# Nanobody replacements against an anti-sigma factor

The target was an anti-sigma factor from an Actinomycetes bacterium: MKTSTSASVDLALPLRKEYAQVLRLAVAGIASRLDFNWEQIEDIKLASEEAFLLVMQKKMDKNIHFNFLLRPDRIAVNVVNAHLGSFNMQSYEQKYSFFILTGLMDKVDVVPRNESYFDLKFVKKLY

The starting nanobody, numbered sequentially along its chain: QVQLVESGGGSVQAGGSLRLSCAASGSTSSIRYMGWFRQAPGKEREGVAALIVRSGRAYYANSVKGRFTVSLDNAKNTVYLQMNSLKPEDTALYYCAARTIYYDDGGYLGSTTYWGQGTQVTVSA

Co-folded model of the target and the binder:
Amino acid sequence: MKTSTSASVDLALPLRKEYAQVLRLAVAGIASRLDFNWEQIEDIKLASEEAFLLVMQKKMDKNIHFNFLLRPDRIAVNVVNAHLGSFNMQSYEQKYSFFILTGLMDKVDVVPRNESYFDLKFVKKLY
Amino acid sequence: QVQLVESGGGSVQAGGSLRLSCAASGSTSSIRYMGWFRQAPGKEREGVAALIVRSGRAYYANSVKGRFTVSLDNAKNTVYLQMNSLKPEDTALYYCAARTIYYDDGGYLGSTTYWGQGTQVTVSA
């Protein structure tokens, strides 16, 4: 079903293994509101999972908050107020995760709230 | 555990080509991404190219788009980097990297990134 208007979906999950599967199912359902093809939906799922892993391995947060913003031509995925520590791209794990995100999505932004907490935003365009 | 062995590095003049190989062995079924990073002297390690193992889809750093091609031979568990139109600024130690995604015994979703020892690429003017 194709939406002709913008929509916003908030998803808060415990940072535990079983909820990564819930995230993947939720992303598939949310992204399918637009005319993304199978490959594009897979990209959005993989990117969202990378973000989940990145926040989970910090072991500082008990929950993760995703906001999905649907536009007629795109989806924006926001990981809200996540504890990422000093996100300075120094660890090879963080470098790999960021490179993966930038390869999967059309735009990736890391927006600091303070020294330790960030909004991680990534966008997939339909066209 | 995953072991990565790179080969194919060497010296070449600007405009030349090289093909790097990276053979993966061990517990390879959980590898989701394979790719290449590089590190020039005095610089930070940077992503060059990677692919999604399941689909074979590849993506590249802007500095190498159109010149480098990453590919995977699933039968050999080997990823390749074809480097064409090489420039002096491509001189670096090139590392193969594999990222696994798995559930541990406690059921936590986890990931591990494995790195090769690196293979030197030197491009002279």
């Amino acid at each position: 079903m194709k939406t002709s208007t913008s929509a916003s979906v908030d998803l808060a999950l415990p940072l535990r293994k079983e909820y990564a599967q819930v995230l993947r199912l939720a992303v598939a359902g949310i992204a399918s509101r637009l005319d993304f093809n199978w490959e594009q939906i897979e990209d959005i799922k993989l990117a969202s999972e990378e973000a989940f892993l990145l926040v989970m391995q910090k072991k500082m947060d008990k929950n993760i908050h995703f906001n999905f913003l649907l536009r007629p031509d795109r989806i924006a995925v926001n990981v809200v107020n996540a504890h990422l520590g000093s996100f300075n791209m120094q660890s090879y794990e963080q470098k790999y995760s960021f490179f993966i995100l930038t390869g999967l999505m059309d735009k990736v932004d890391v927006v600091p709230r303070n020294e330790s907490y960030f909004d991680l935003k990534f966008v997939k365009k339909l066209y | 555990q995953v072991q990565l062995v790179e080969s194919g590095g060497g010296s070449v003049q600007a405009g030349g080509s090289l093909r790097l190989s990276c053979a993966a062995s061990g517990s390879t079924s959980s590898i989701r991404y394979m790719g290449w990073f590089r590190q020039a002297p005095g610089k930070e390690r940077e992503g060059v190219a990677a692919l999604i193992v399941r689909s074979g889809r590849a993506y590249y750093a802007n500095s190498v788009k159109g010149r480098f091609t990453v590919s995977l031979d699933n039968a050999k568990n080997t990823v390749y980097l074809q480097m064409n139109s090489l420039k002096p600024e491509d001189t670096a130690l090139y590392y193969c990297a594999a990222r696994t995604i798995y559930y541990d015994d406690g059921g936590y979703l986890g990931s591990t990134t494995y790195w090769g020892q690196g293979t030197q690429v030197t491009v002279s003017a």

All structures and binding outcomes here are computed predictions, not measurements.

## R99V, Y103W and L109K

Swapping in R99V, Y103W and L109K left a weaker predicted binder. In CDR3, Arg99 had formed salt bridges with the target's Glu50 and Glu93, which valine cannot do. Lys109 lost leucine's packing, and although Trp103 reached more of the target, the pose shifted. The starting design remained the current lead.

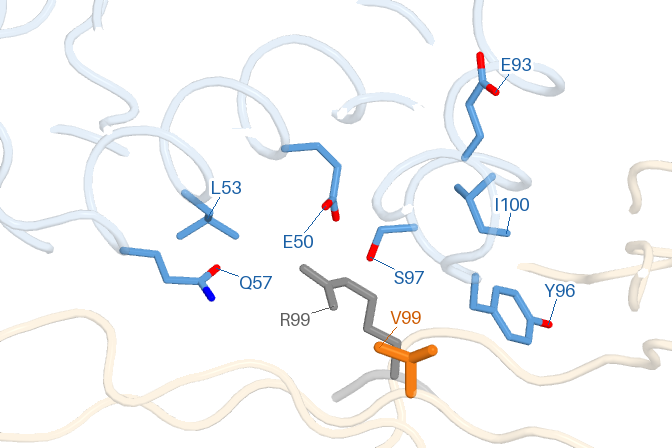
R99V near target Glu50, Glu93 and Tyr96, with the old side chain gray, the new one orange and target residues blue. Dashes in these pictures mark polar contacts in a single prediction; a bond that most other predictions lack is treated as absent in the text.

## Y33Q and Y108F

The modeled complex suggested that Y33Q with Y108F loosened binding. Gln33 in CDR1 still touched target Ile100, and Phe108 found new packing around target Met56. However, binder Ala97 lost its backbone hydrogen bond to target Tyr96.

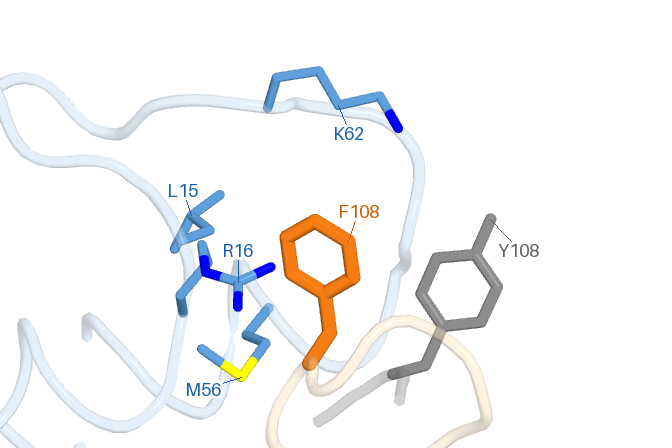
Y108F near target Leu15, Arg16 and Met56, with the old binder laid onto the new pose.

## I101H and G107M

For predicted binding, I101H with G107M was harmful. His101 traded packing on target Leu53 for a hydrogen bond to Glu50, and Met107 reached target Glu18. These gains apparently did not offset losses elsewhere, including binder Arg32's salt bridge to target Glu49.

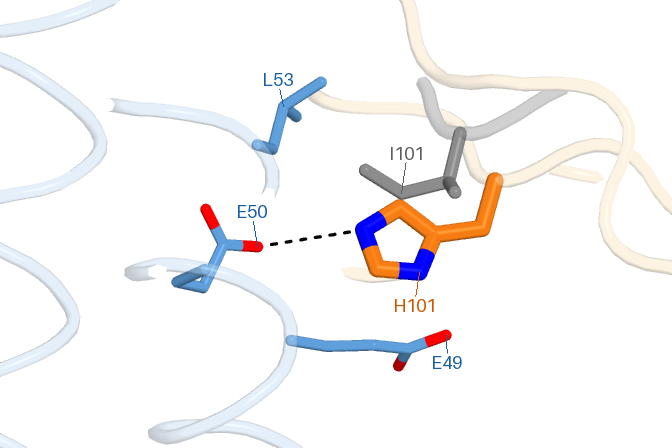
I101H near target Glu49, Glu50 and Leu53.

## G35V and G107P

Given G35V and G107P, the model expected roughly unaltered binding. Valine gave CDR1 new packing against the target's Tyr96 and Phe99, while Pro107 made no lasting contact. Binder Leu109 slipped off target Lys17 and Leu53, perhaps cancelling the gain. Neither replacement was kept.

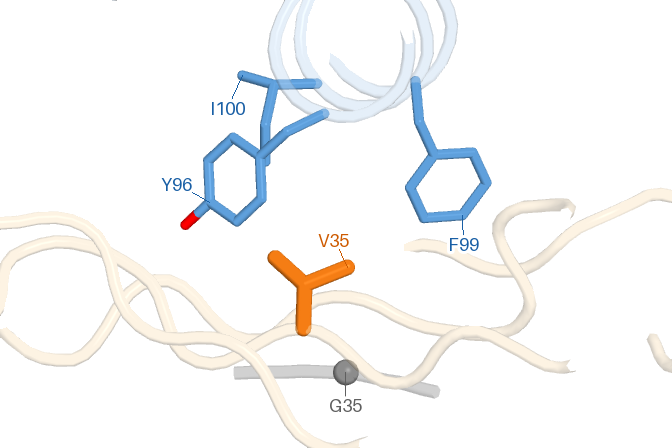
G35V near target Tyr96, Phe99 and Ile100.

## Y33M, R99V and G110M

Carrying Y33M, R99V and G110M, the nanobody was predicted to bind far worse than the current lead. No reliable pose emerged, so new contacts could not be read. Losing Arg99's charge pairing was again a plausible cause, but was not tested alone.

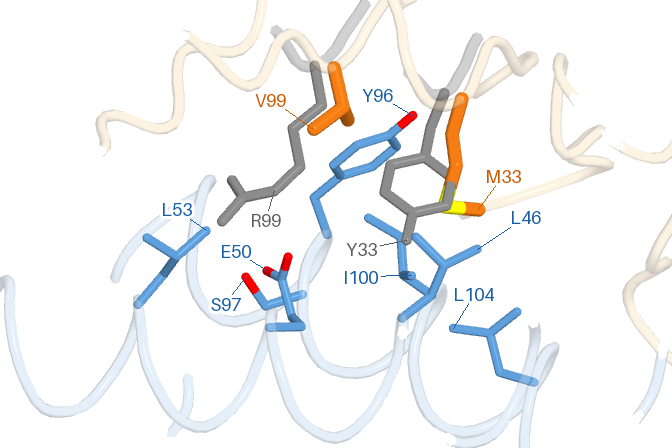
R99V and Y33M near target Glu50, Tyr96 and Ile100.

## R32S, R54S and G107S

Introducing R32S, R54S and G107S left a far weaker predicted binder, which the model could not place confidently. Arg32 in CDR1 and Arg54 in CDR2 had paired with target Glu49 and Glu42, respectively, whereas Gly107 had only grazed target Lys17.

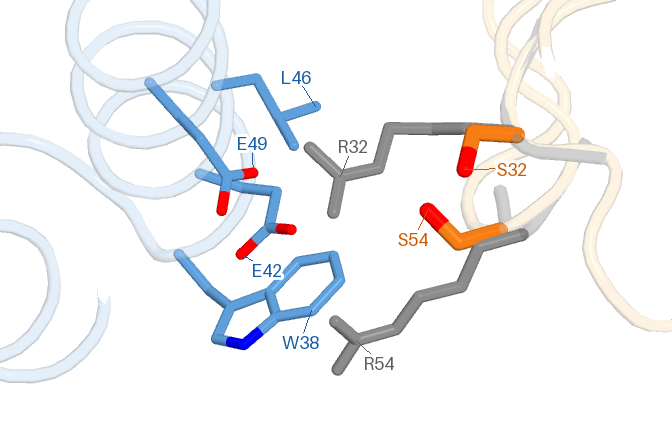
R32S and R54S near target Glu42, Leu46 and Glu49, with the variant laid onto the earlier pose.

## R32S and R54S

The modeled complex suggested that R32S and R54S alone left binding about the same. Both salt bridges vanished, but binder Tyr103 gained packing on target Ala20, Gln21 and Arg24. The previous collapse therefore seemed to depend on adding G107S to this pair, for reasons the contacts did not reveal. The current lead stayed.

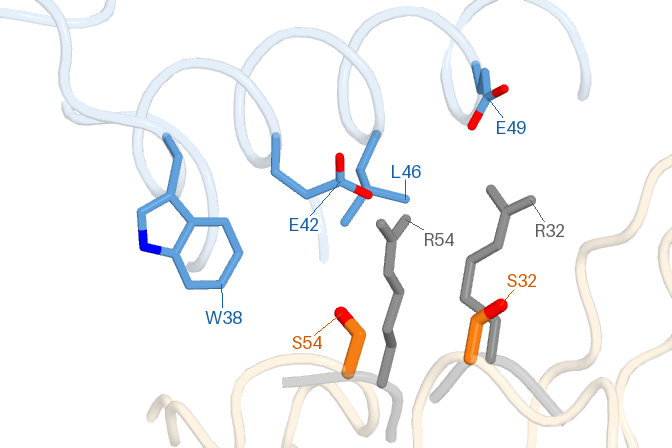
R32S and R54S near target Glu42, Leu46 and Glu49.

## R57K and A98Q

For predicted binding, R57K with A98Q was inconsequential. Lysine preserved CDR2's salt bridges to target Glu39 and Asp43, suggesting that either positive side chain could serve. Gln98, like alanine, only brushed target Tyr96. Neither was carried forward.

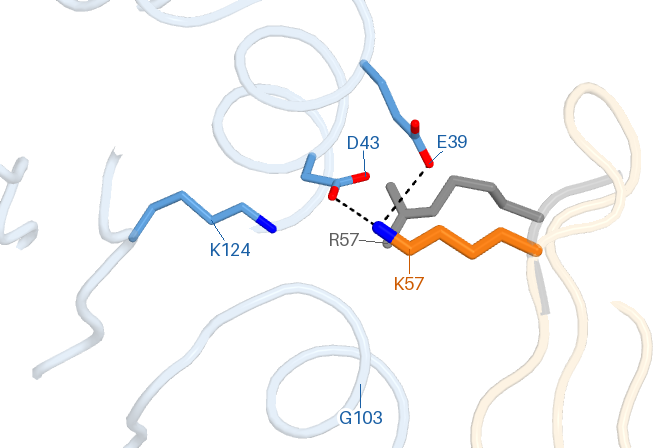
R57K near target Glu39, Asp43 and Lys124.

## Y33W, I101V and Y108L

Given Y33W, I101V and Y108L, the model expected diminished binding. Trp33 added contact with target Tyr96, and Leu108 settled against target Ala20 and Leu53. Yet binder positions 101 and 109 both stopped packing on Leu53, and Arg99 lost its hydrogen bond to target Ser97.

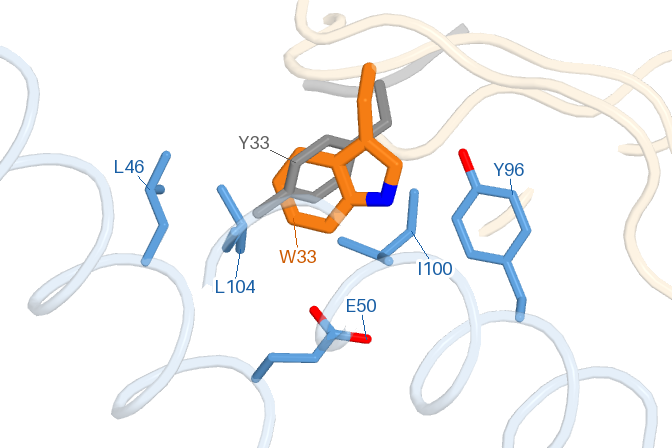
Y33W near target Tyr96, Ile100 and Leu104.

## R32A, Y33Q and R54Y

Carrying R32A, Y33Q and R54Y, the nanobody bound worse in the prediction. Both arginine salt bridges went, and Gln33 moved from target Ile100 to Tyr96. Since serines had been tolerated at 32 and 54, suspicion fell partly on Y33Q, which again coincided with Ala97 losing its backbone hydrogen bond.

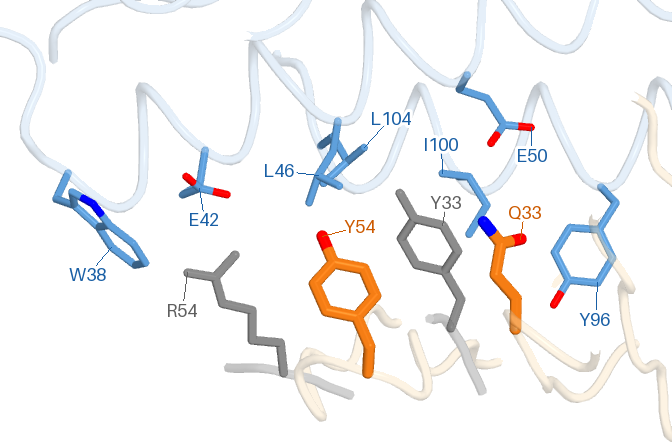
Y33Q and R54Y near target Glu42, Leu46, Tyr96 and Ile100.

## G106S and G110E

Swapping in G106S and G110E produced a stronger predicted binder. Neither CDR3 glycine had held a steady contact. Ser106 still made none, but Glu110 formed a salt bridge with target Lys17, a likely contributor. Binder Tyr103 also packed against target Ala20, Gln21 and Arg24. This candidate became the current lead.

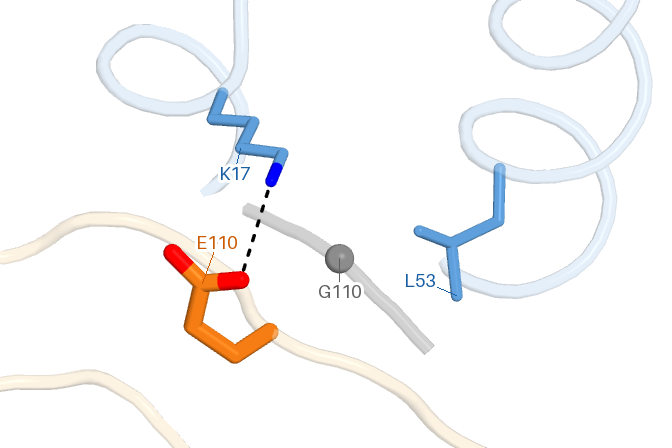
G110E near target Lys17 and Leu53.

## R57P, Y59L and L109G

The modeled complex suggested that R57P, Y59L and L109G loosened binding. Proline gave up the salt bridge to target Asp43, and Leu59 no longer reached target Phe99, though both touched Leu104. Gly109 abandoned leucine's packing on target Ala20, Glu49 and Leu53, and the pose shifted.

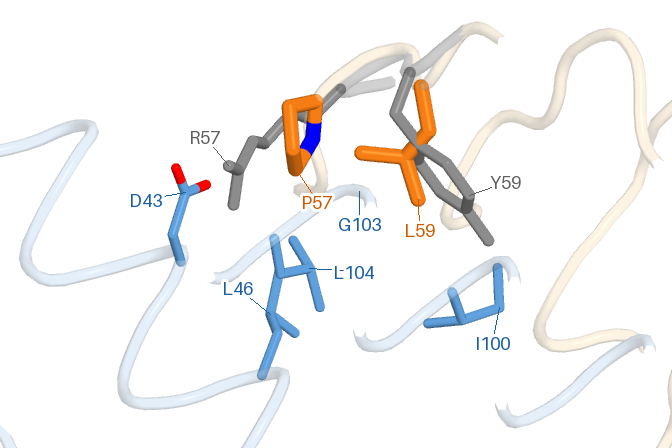
Y59L and R57P near target Asp43, Ile100 and Leu104, with the old binder laid onto the new pose.

## A50V, I101Y and L109Q

For predicted binding, A50V, I101Y and L109Q together were harmful. Val50 kept alanine's contact with target Phe99, and Tyr101 hydrogen-bonded to target Glu50. Polar Gln109, however, lost target Ala20 and Leu53, nonpolar partners that probably suited leucine better.

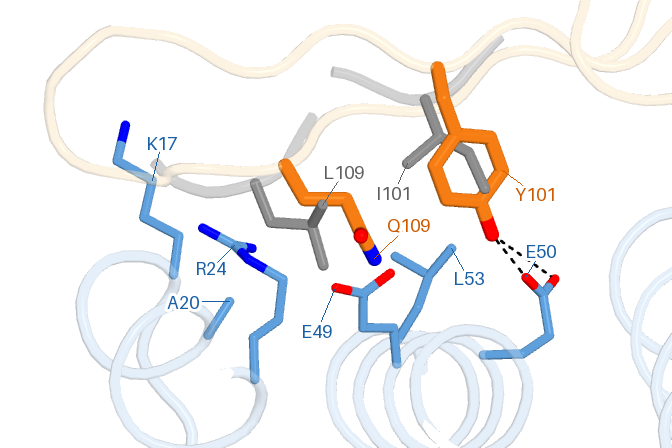
L109Q and I101Y near target Ala20, Glu49, Glu50 and Leu53.

## R57A, Y103F and Y108S

Given R57A, Y103F and Y108S, the model expected greatly diminished binding. Ala57 could not pair with target Asp43. Phe103, lacking tyrosine's hydroxyl, lost the hydrogen bond to target Glu49 and moved from the patch around Ala20 to Lys17. Little Ser108 gave up packing on target Lys17 and Glu18.

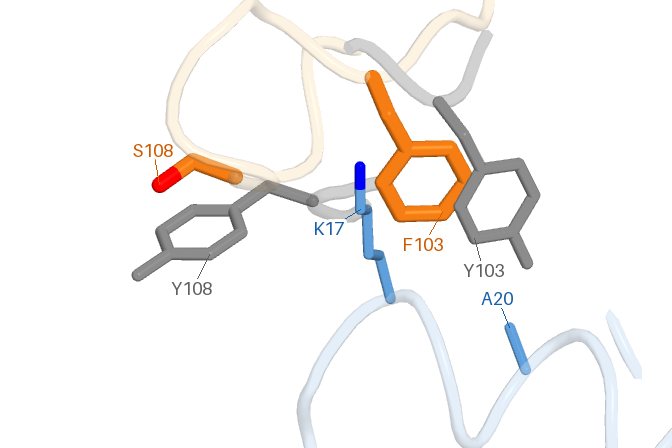
Y103F and Y108S near target Lys17 and Ala20, with the old binder laid onto the new pose.

## S55T, D105S and T113S

Carrying S55T, D105S and T113S, the nanobody was predicted to bind better, and became the current lead. Ser113 kept threonine's hydrogen bond to target Glu93 and packing on Tyr96, while Thr55 and Ser105 made no stable contact. Any benefit seemed indirect, as binder Tyr33, Arg57 and Arg99 gained hydrogen bonds involving backbone atoms.

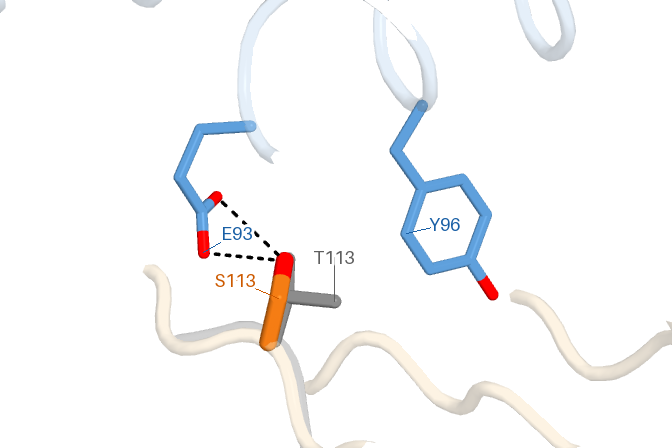
T113S near target Glu93 and Tyr96.

## R54S, I101G and T112S

Swapping in R54S, I101G and T112S gave a stronger predicted binder, and all were kept. Arg54 had by now only skimmed target Glu42; the shorter serine hydrogen-bonded to it, and neighboring Thr55 packed on target Glu39 and Glu42. Gly101 and Ser112 made no steady contact. A closer CDR2 fit may have helped, though no replacement was isolated.

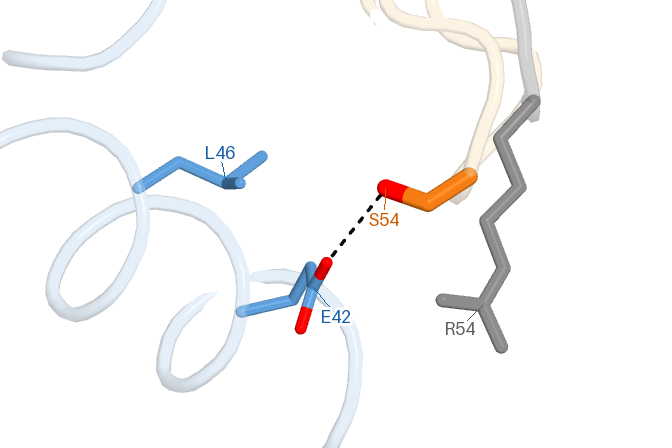
R54S near target Glu42 and Leu46.

## The final design

That candidate was the best overall, with a confidently modeled interface and far better predicted binding than the start. It carried R54S, S55T, I101G, D105S, G106S, G110E, T112S and T113S.

Its sequence: QVQLVESGGGSVQAGGSLRLSCAASGSTSSIRYMGWFRQAPGKEREGVAALIVSTGRAYYANSVKGRFTVSLDNAKNTVYLQMNSLKPEDTALYYCAARTGYYDSSGYLESSSYWGQGTQVTVSA

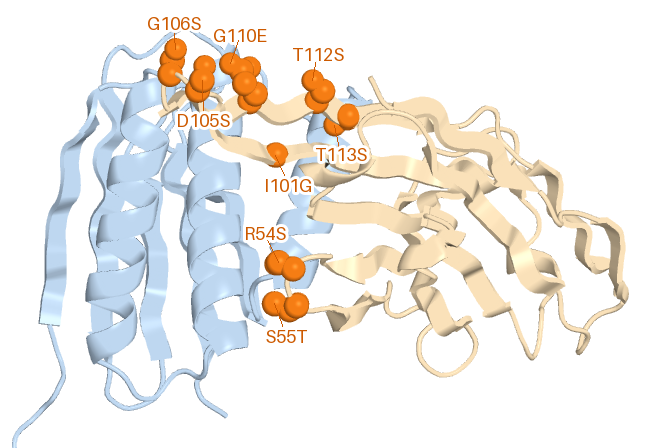
The final complex, with the target pale blue, the binder pale orange and side chains that differ from the start as orange spheres.

## What this target wants

The predictions favored covering the target's helical patch of Tyr92, Tyr96, Phe99, Ile100 and Leu104 with the binder's aromatic Tyr33, Phe37, Tyr59 and Trp115, backed by backbone hydrogen bonds to Tyr96. Around it, they favored complementary charges: Arg99 for target Glu50 and Glu93, a positive residue at 57 for Asp43, and Glu110 for Lys17.

In CDR3, the favored designs kept Tyr103 and Leu109 against target Ala20 and Glu49, with the leucine also covering Leu53. Small residues suited binder positions 54, 55 and 101 in the final setting, and the starting salt bridges from 32 and 54 appeared dispensable.

The models disfavored every candidate that replaced Tyr33, Arg99, Tyr103 or Leu109, or removed the charge at 57, although those replacements always came with others. New contacts were generally a poor trade when they displaced established ones.